Residue replacements at the interface of a nanobody with a PadR family regulator

The surface covered by the binder lay on a bacterial DNA-binding transcriptional regulator of the PadR family. It spanned two helices, the loop between them and a neighbouring pair of strands, and it mixed aromatic and aliphatic side chains with charged ones. All structures and effects on binding described here came from computation, not from experiment.

Target sequence: MENKILRKLFLGFIHIHILYHADKEGIYGSWMLEELKGHGYDISAGTLYPILHQMEKDGLLYKKEIKVEGHIRKYYGATGQGVEVMKEARVKAYELFKEIK

Starting nanobody (VHH) sequence: QVQLVESGGGLVQAGGSLRLSCAASGFTGKVWRMEWYRQAPGKEREGLGTIGGTGHGTRYADSVKGRFTISRDNAKNTVYLQMNSLKPEDTAVYYCNVLVRPNDETFGLYWGQGTQVTVSA

Structure prediction before any mutation:
């Protein structure tokens, strides 16, 4: 991350990506890591997993464990509060895009 | 009662193609994720890939990457597995599962009964 301002913005965008996918389809760590890389974010597991944990602590995500083929998979979904944050962020992102377009 | 029905299996020659379907019914709420698995005789069940509710972020096992494609039709709650360039080692019973979110913060995982795919040399 070459510019400090851009780093802050991209980490913020990553939080919104997490909320969107957690609400629409549930997520788990390794899946989300690859999804973010597919959007062009250069993020490591060492950065992403603490973000997921903190978002759960902050009440934006909830975690559920499901046994799949004898193994426990930890899925994250978005809470009602998390969805509200995502919706507000979406409105602000759209307003910004229109302004600077 | 949640039900999953796989279909589209059958006998196909090596190099051929098949399209499997998995239709989910009998639930309320959102389909969060659908996955495909297969089990060859005498082998452990193998995960083939996953697709989420957005239709993005598909993931595939290395053994089928480039040959198999997962897609879904949200209006029908149906997931598809397009299998191209089939090989005799793809012979297996193919299963789907669905992770359903009936309401906020609850969910259920359901499996189909499977459909046989046989690939002849």
């Amino acid at each position: 991350m070459e510019n400090k301002i851009l780093r802050k913005l991209f980490l913020g965008f990553i939080h919104i990506h997490i909320l969107y996918h957690a609400d629409k389809e549930g997520i788990y760590g390794s899946w989300m890591l690859e999804e973010l890389k597919g959007h062009g974010y250069d993020i490591s597991a060492g950065t992403l997993y603490p973000i997921l944990h903190q978002m759960e602590k902050d009440g934006l995500l909830y975690k559920k464990e499901i046994k799949v083929e004898g193994h426990i998979r930890k899925y994250y979904g978005a809470t009602g509060q998390g969805v509200e944050v995502m919706k507000e962020a979406r409105v602000k992102a759209y307003e910004l895009f229109k302004e600077i377009k | 009662q949640v039900q999953l029905v796989e279909s589209g299996g059958g006998l196909v020659q090596a190099g051929g193609s098949l399209r499997l379907s998995c239709a989910a019914s009998g639930f309320t709420g959102k389909v969060w994720r659908m996955e495909w698995y297969r089990q060859a005789p005498g082998k452990e069940r193998e995960g083939l890939g996953t697709i989420g509710g957005t239709g993005h972020g598909t993931r595939y096992a290395d053994s089928v990457k480039g040959r198999f494609t997962i897609s879904r039709d949200n209006a029908k709650n149906t997931v598809y597995l397009q299998m191209n360039s089939l090989k005799p080692e793809d012979t297996a019973v193919y299963y789907c599962n669905v992770l359903v979110r009936p309401n906020d913060e609850t969910f259920g995982l359901y499996w189909g009964q499977g459909t046989q795919v046989t690939v002849s040399a």

Residues are numbered sequentially along each chain, not by an antibody scheme. In the starting model, CDR1 and CDR2 of the binder met the target around Glu25 and Trp31, while CDR3 lay across the strands carrying target Lys64, Ile66 and Tyr75. Binder Glu35 formed a salt bridge with target Arg73, and the framework reached target Glu69. Each design was made from, and compared with, the best one so far, called the baseline.

Introducing arginine in place of Leu99 and tyrosine in place of Phe107, both in CDR3, greatly lowered the predicted affinity. Leu99 had rested against target Ile66 and Tyr75, and Phe107 against target Lys64 and Ile66. The variant could not be placed reliably, so its contacts were unknown. Burying a charge on this nonpolar patch was a plausible cost, but the two replacements were not separated.

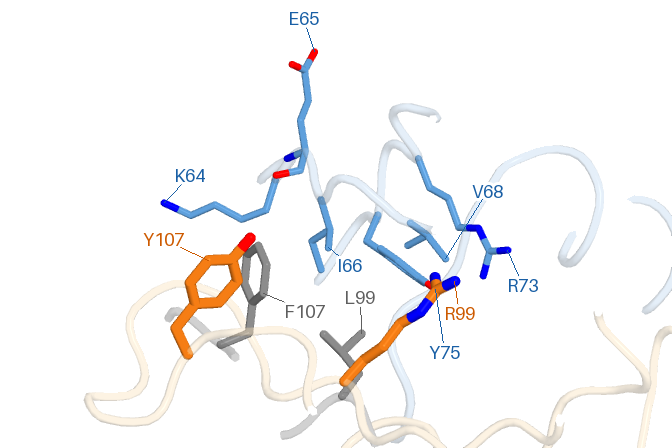
Arginine in place of Leu99 and tyrosine in place of Phe107, overlaid on the earlier pose, with old side chains in gray, new ones in orange and target residues including Lys64, Ile66 and Tyr75 in blue. Only one of the repeated predictions is pictured each time, with dashes for its possible hydrogen bonds; a bond that most other predictions lack is treated as absent in the text.

Next to the baseline, a CDR3 design with glycine in place of Glu105, isoleucine in place of Phe107 and glutamate in place of Gly108 was predicted to bind better. Ile107 lay against target Tyr62 and Lys64, giving up Ile66 but adding a backbone hydrogen bond to Lys64. Gly105 only grazed target Tyr62, and position 108 still had no lasting contact. The smaller side chain at 107 may have let the backbone approach the target strand, although the gain belonged to the set. All three were carried forward.

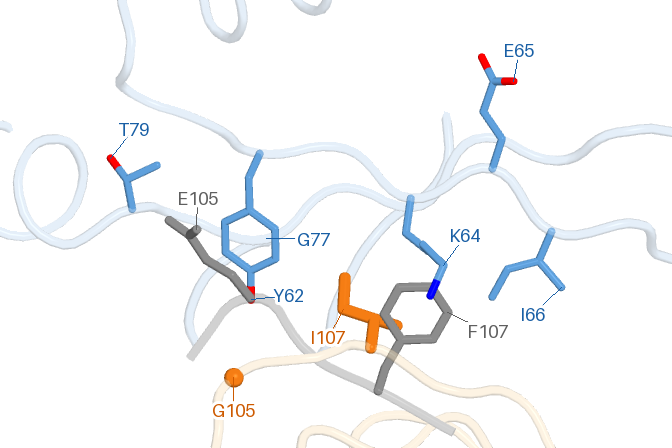
Isoleucine in place of Phe107 and glycine in place of Glu105, with target Tyr62, Lys64 and Ile66.

The binder with leucine in place of Thr50 and tyrosine in place of Thr54, both in CDR2, underperformed the baseline in the prediction. Thr54 had nestled against target Tyr20, Lys24 and Glu25 and hydrogen-bonded to Glu25, whereas Tyr54 held no stable contact, perhaps because its ring was too bulky. Position 50 still only brushed target Tyr28 and Trp31, and binder Glu35 lost its bonds to target Tyr28 and Arg73. Neither replacement was kept.

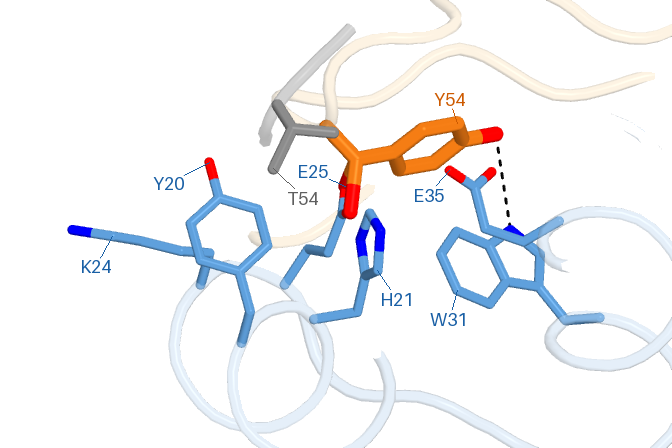
Tyrosine in place of Thr54, with target Tyr20, Lys24 and Glu25.

For modelled binding, the combination of tyrosine in place of framework Gly47 with glutamine in place of Thr106 and valine in place of Leu109 in CDR3 was strongly detrimental. Tyr47 made new contacts with target Glu69 and Arg73, Gln106 was marginal to the interface, and Val109 stayed on target Ile66. However, binder Tyr37 lost target Glu69, and binder Lys30 came near the like charge of target Lys24. These shifts may have outweighed the added contacts, and the set was discarded.

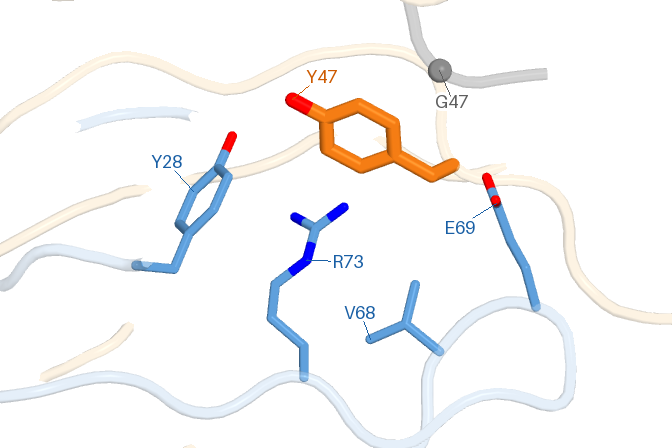
Tyrosine in place of Gly47, with target Tyr28, Glu69 and Arg73.

Binding was next computed for leucine in place of Thr54 in CDR2, and the result was a gain over the baseline. Leu54 gave up the threonine's side-chain hydrogen bond to target Glu25 but kept the backbone one, along with the packing against target Tyr20, Lys24 and Glu25. An aliphatic group probably suited the tyrosine ring and the hydrocarbon stems of the two charged residues better than a hydroxyl did. Leu54 was carried forward.

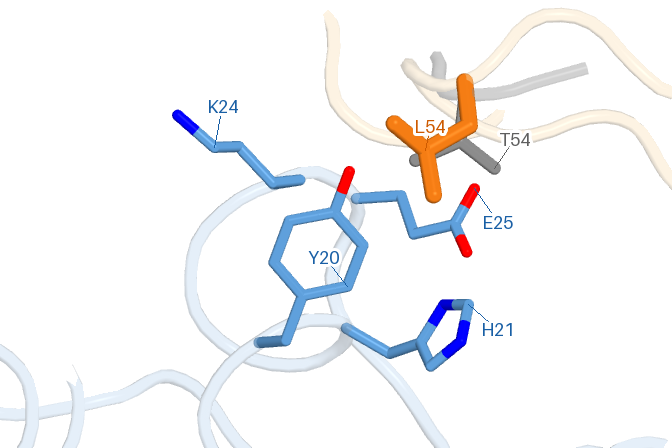
Leucine in place of Thr54, with target Tyr20, Lys24 and Glu25.

Relative to the baseline, proline in place of Asp104 in CDR3 made the nanobody a better predicted binder. Neither residue had a lasting contact with the target, so direct contacts did not explain the gain; proline may have stiffened the loop in a useful shape. Elsewhere, binder Tyr37 gained target Val68 and Arg73, and binder Arg59 exchanged target Ser30 for a salt bridge with target Glu35. Pro104 was retained.

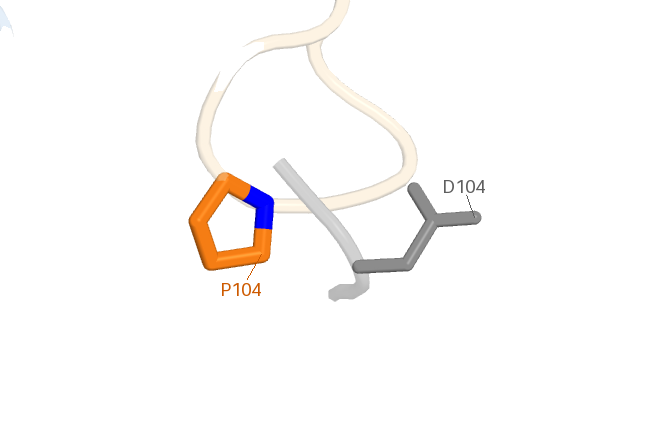
Proline in place of Asp104, with the earlier binder overlaid on the new pose and no target residue near enough to be drawn.

Introducing alanine in place of Gly53 in CDR2 and glycine in place of Thr106 in CDR3 raised the predicted affinity. Both positions kept their backbone hydrogen bonds, to target Glu25 and Tyr62 respectively, and the new methyl group at 53 rested on Glu25. Binder Arg33 also gained a salt bridge with that glutamate, and binder Leu109 reached target Tyr75. Both loops may have settled more closely, though neither replacement could be credited alone. The pair entered the baseline.

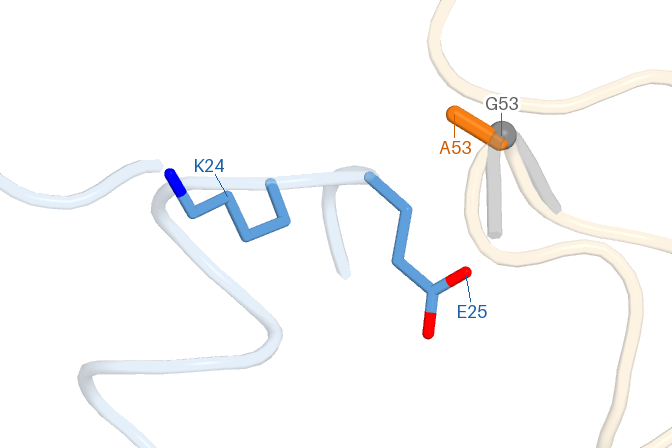
Alanine in place of Gly53, with target Lys24 and Glu25.

Next to this baseline, the design with alanine in place of Gly105 in CDR3 was predicted to bind about equally well. Like glycine, alanine only skimmed target Tyr62. A new backbone hydrogen bond from binder Pro104 to that tyrosine brought no evident benefit, and Gly105 stayed.

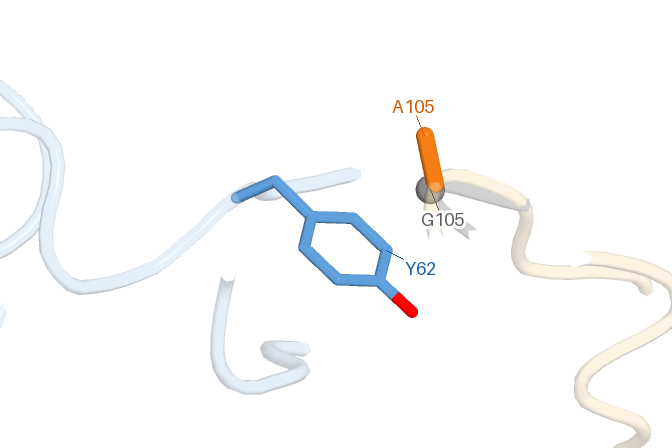
Alanine in place of Gly105, with target Tyr62.

The binder with histidine in place of Ala53 in CDR2 matched the baseline in computed binding. His53 made the same backbone hydrogen bond and packing contact with target Glu25, suggesting that the ring added little beyond a methyl group. Nearby, binder Thr58 and Arg59 gained hydrogen bonds while Gly57 lost one. Ala53 was kept.

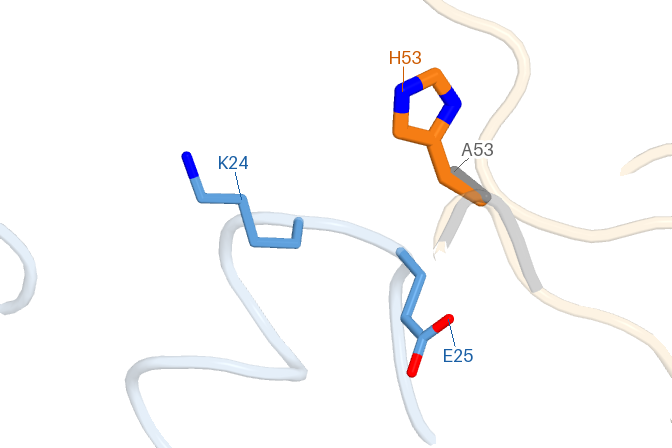
Histidine in place of Ala53, with target Lys24 and Glu25.

As far as predicted binding went, leucine in place of Gly105 was neutral. The larger side chain turned a glancing contact with target Tyr62 into real packing, but covering more of this ring apparently offered no net advantage. The baseline was unchanged.

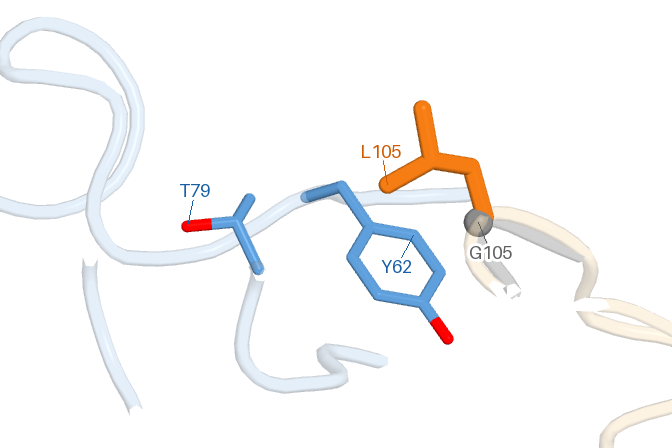
Leucine in place of Gly105, with target Tyr62 and Thr79.

When arginine in place of framework Glu46 was modelled, the result was parity with the baseline. Reversing a charge near target Glu69 could in principle have turned repulsion into attraction, but both side chains hardly reached it. The replacement was not adopted.

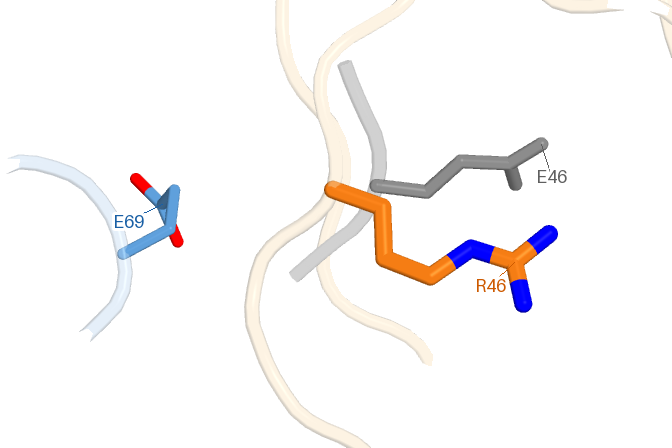
Arginine in place of Glu46, with target Glu69.

Serine in place of Glu46, serine in place of Thr50 and phenylalanine in place of Gly105 together gave a binder predicted to be equivalent to the baseline. All three positions remained on the fringe of the interface: 46 by target Glu69, 50 by target Tyr28 and Trp31, and 105 by target Tyr62. Binder Arg101 and Pro104 gained hydrogen bonds to target Tyr62 without apparent effect, and none of the replacements was kept.

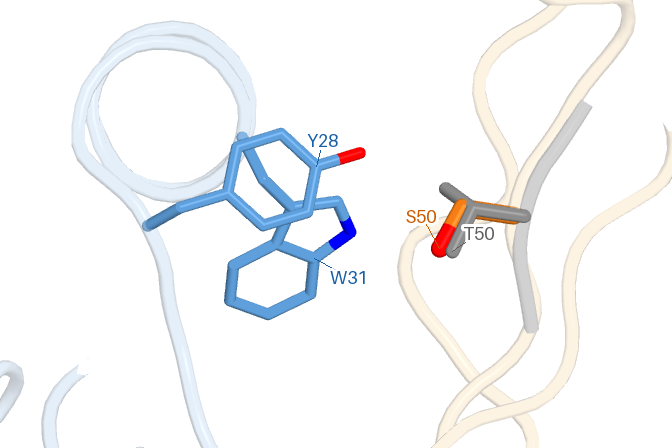
Serine in place of Thr50, with target Tyr28 and Trp31.

Introducing glycine in place of Glu46 left the expected affinity about where it was. The faint contact with target Glu69 persisted without a side chain, consistent with this framework position contributing little. Glu46 stayed.

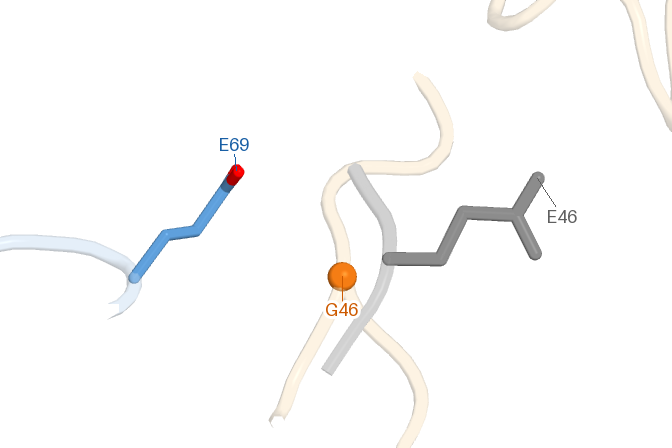
Glycine in place of Glu46, with target Glu69.

Compared with the baseline, the design with asparagine in place of Gly105 was predicted to bind similarly. Asn105 leaned on target Tyr62 as leucine had, while binder Gly57 lost its backbone hydrogen bond to target Trp31. Position 105 thus seemed to accept neutral polar and nonpolar residues alike, and glycine was retained.

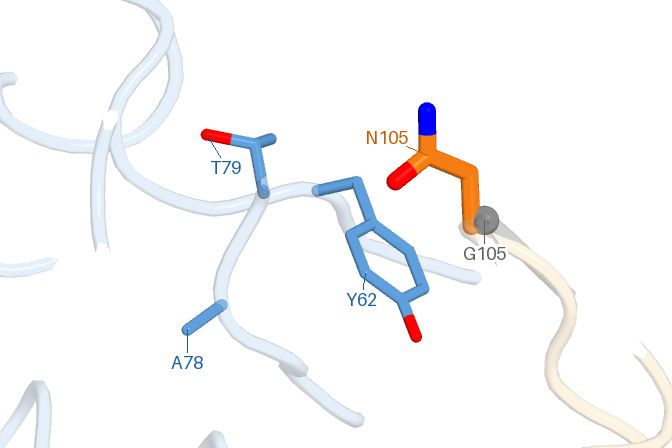
Asparagine in place of Gly105, with target Tyr62, Ala78 and Thr79.

The binder with isoleucine in place of Leu54 was level with the baseline in the prediction. Ile54 preserved the packing against target Tyr20, Lys24 and Glu25 and the backbone hydrogen bond to Glu25. Size and aliphatic character appeared to matter more here than the position of the branch. Leu54 remained.

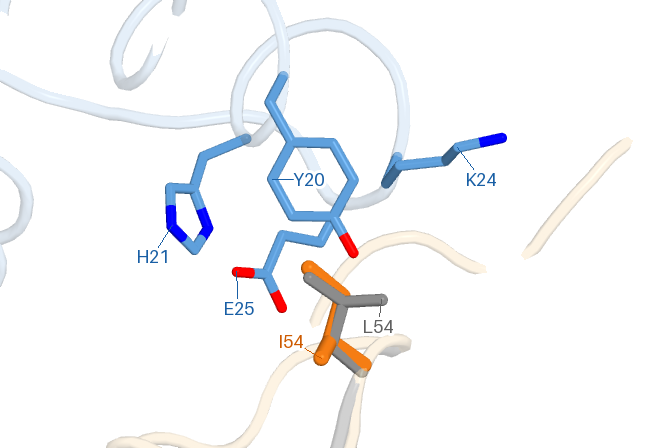
Isoleucine in place of Leu54, with target Tyr20, Lys24 and Glu25.

For computed binding, serine in place of Ala53, asparagine in place of Leu54 and leucine in place of Ile107 were together highly detrimental. Ser53 kept only its backbone bond to target Glu25, Asn54 lost all the steady contacts of the leucine, and binder Arg33 lost its salt bridge to target Glu25. Leu107 kept the isoleucine's partners except target Lys63. The loss of nonpolar packing in CDR2 seemed the likeliest cause, though it was not isolated, and the set was dropped.

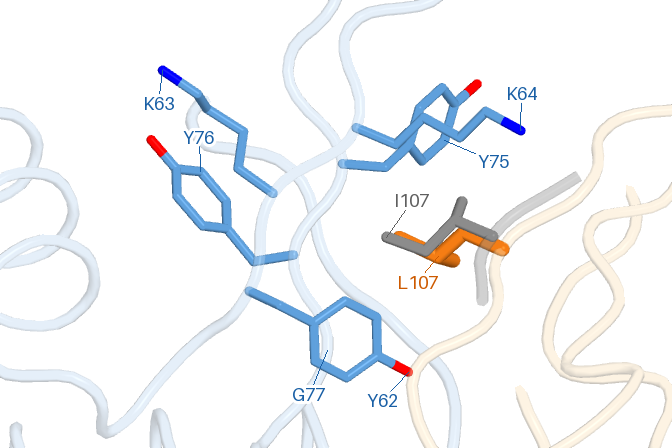
Leucine in place of Ile107, with target Tyr62, Lys63, Lys64, Tyr75 and Tyr76.

Binding was then modelled for tyrosine in place of Ala53, isoleucine in place of Leu99 and leucine in place of Gly105, and the result was a loss relative to the baseline. Tyr53 still met target Glu25, Ile99 still met target Tyr75, and Leu105 lay on target Tyr62. However, binder Trp32 lost its hydrogen bond to the backbone of target Asp23, and binder Arg33 its salt bridge to target Glu25. Since Leu105 alone had been neutral, the cause probably lay with the other two or with the combination. None was carried forward.

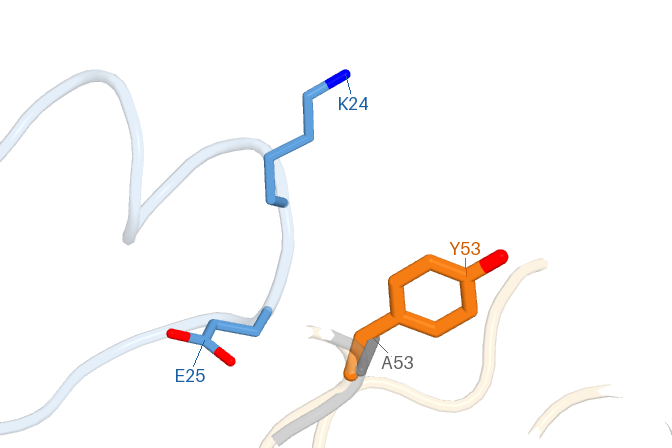
Tyrosine in place of Ala53, with target Lys24 and Glu25.

Relative to the baseline, proline in place of Leu54, lysine in place of Ile107 and proline in place of Leu109 made a far poorer predicted binder. No dependable arrangement of the complex emerged. Leu54 had covered the patch at target Tyr20, Ile107 had spanned both target strands, and Leu109 had rested on target Ile66 and Tyr75. The prolines may have distorted the loops, and lysine may have put a charge where nonpolar packing was needed. The baseline stood.

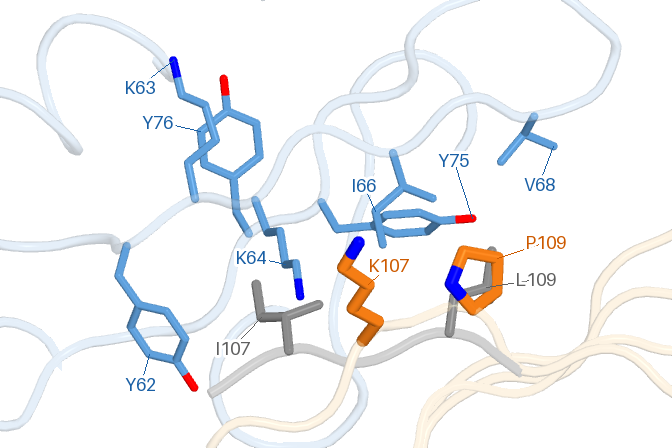
Lysine in place of Ile107 and proline in place of Leu109, overlaid on the earlier pose, with target Tyr62, Lys64, Ile66 and Tyr75.

Introducing tyrosine in place of Ala53 on its own kept the predicted affinity about the same. Tyr53 retained the backbone hydrogen bond and packing with target Glu25, and was not adopted. With Tyr53 and Leu105 each tolerated singly, the loss in the design that combined them with Ile99 pointed to that isoleucine, or to an interaction among the replacements.

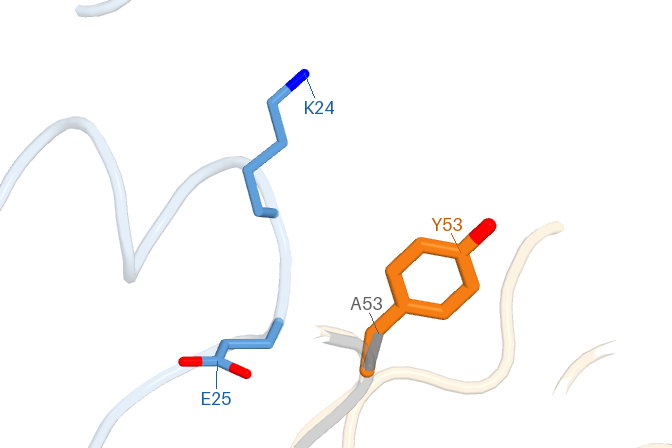
Tyrosine in place of Ala53, beside target Lys24 and Glu25.

The best design overall carried Ala53 and Leu54 in CDR2 and Pro104, Gly105, Gly106, Ile107 and Glu108 in CDR3. It was predicted to bind far better than the starting nanobody, and its interface was modelled with confidence.

Final sequence: QVQLVESGGGLVQAGGSLRLSCAASGFTGKVWRMEWYRQAPGKEREGLGTIGALGHGTRYADSVKGRFTISRDNAKNTVYLQMNSLKPEDTAVYYCNVLVRPNPGGIELYWGQGTQVTVSA

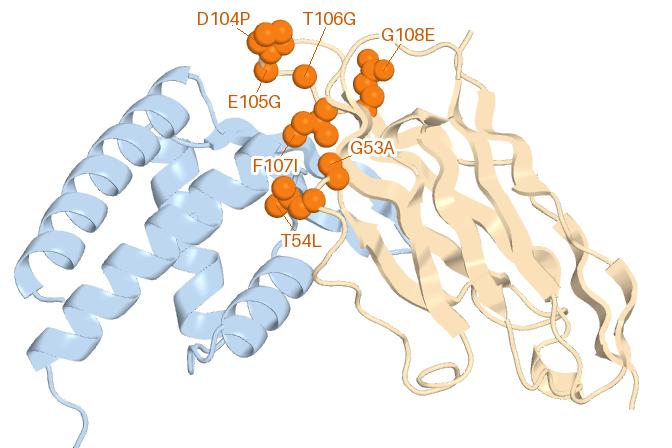
The whole final complex, with the target in pale blue, the binder in pale orange and the side chains that differ from the start as orange spheres.

Taken together, the predictions favored a binder that paired aliphatic packing with backbone hydrogen bonds at two sites. In CDR2, this meant leucine or isoleucine at 54 against target Tyr20, Lys24 and Glu25, with alanine sufficient at 53 and histidine or tyrosine tolerated there. In CDR3, it meant Ile107 across the target strands, Leu99 and Leu109 on target Tyr75, backbone bonds from 106 and 107 to target Tyr62 and Lys64, and proline at 104. Binder Trp32 and Arg33 held the target's Glu25 loop, and binder Glu35 and Tyr37 engaged target Arg73, although these were never varied. Positions 46 and 105 accepted diverse side chains without further gain. The disfavored designs carried tyrosine, asparagine or proline at 54, arginine or isoleucine at 99, lysine at 107, proline or valine at 109, or tyrosine at 47. These were the choices to avoid, with the caution that each was seen only alongside other replacements.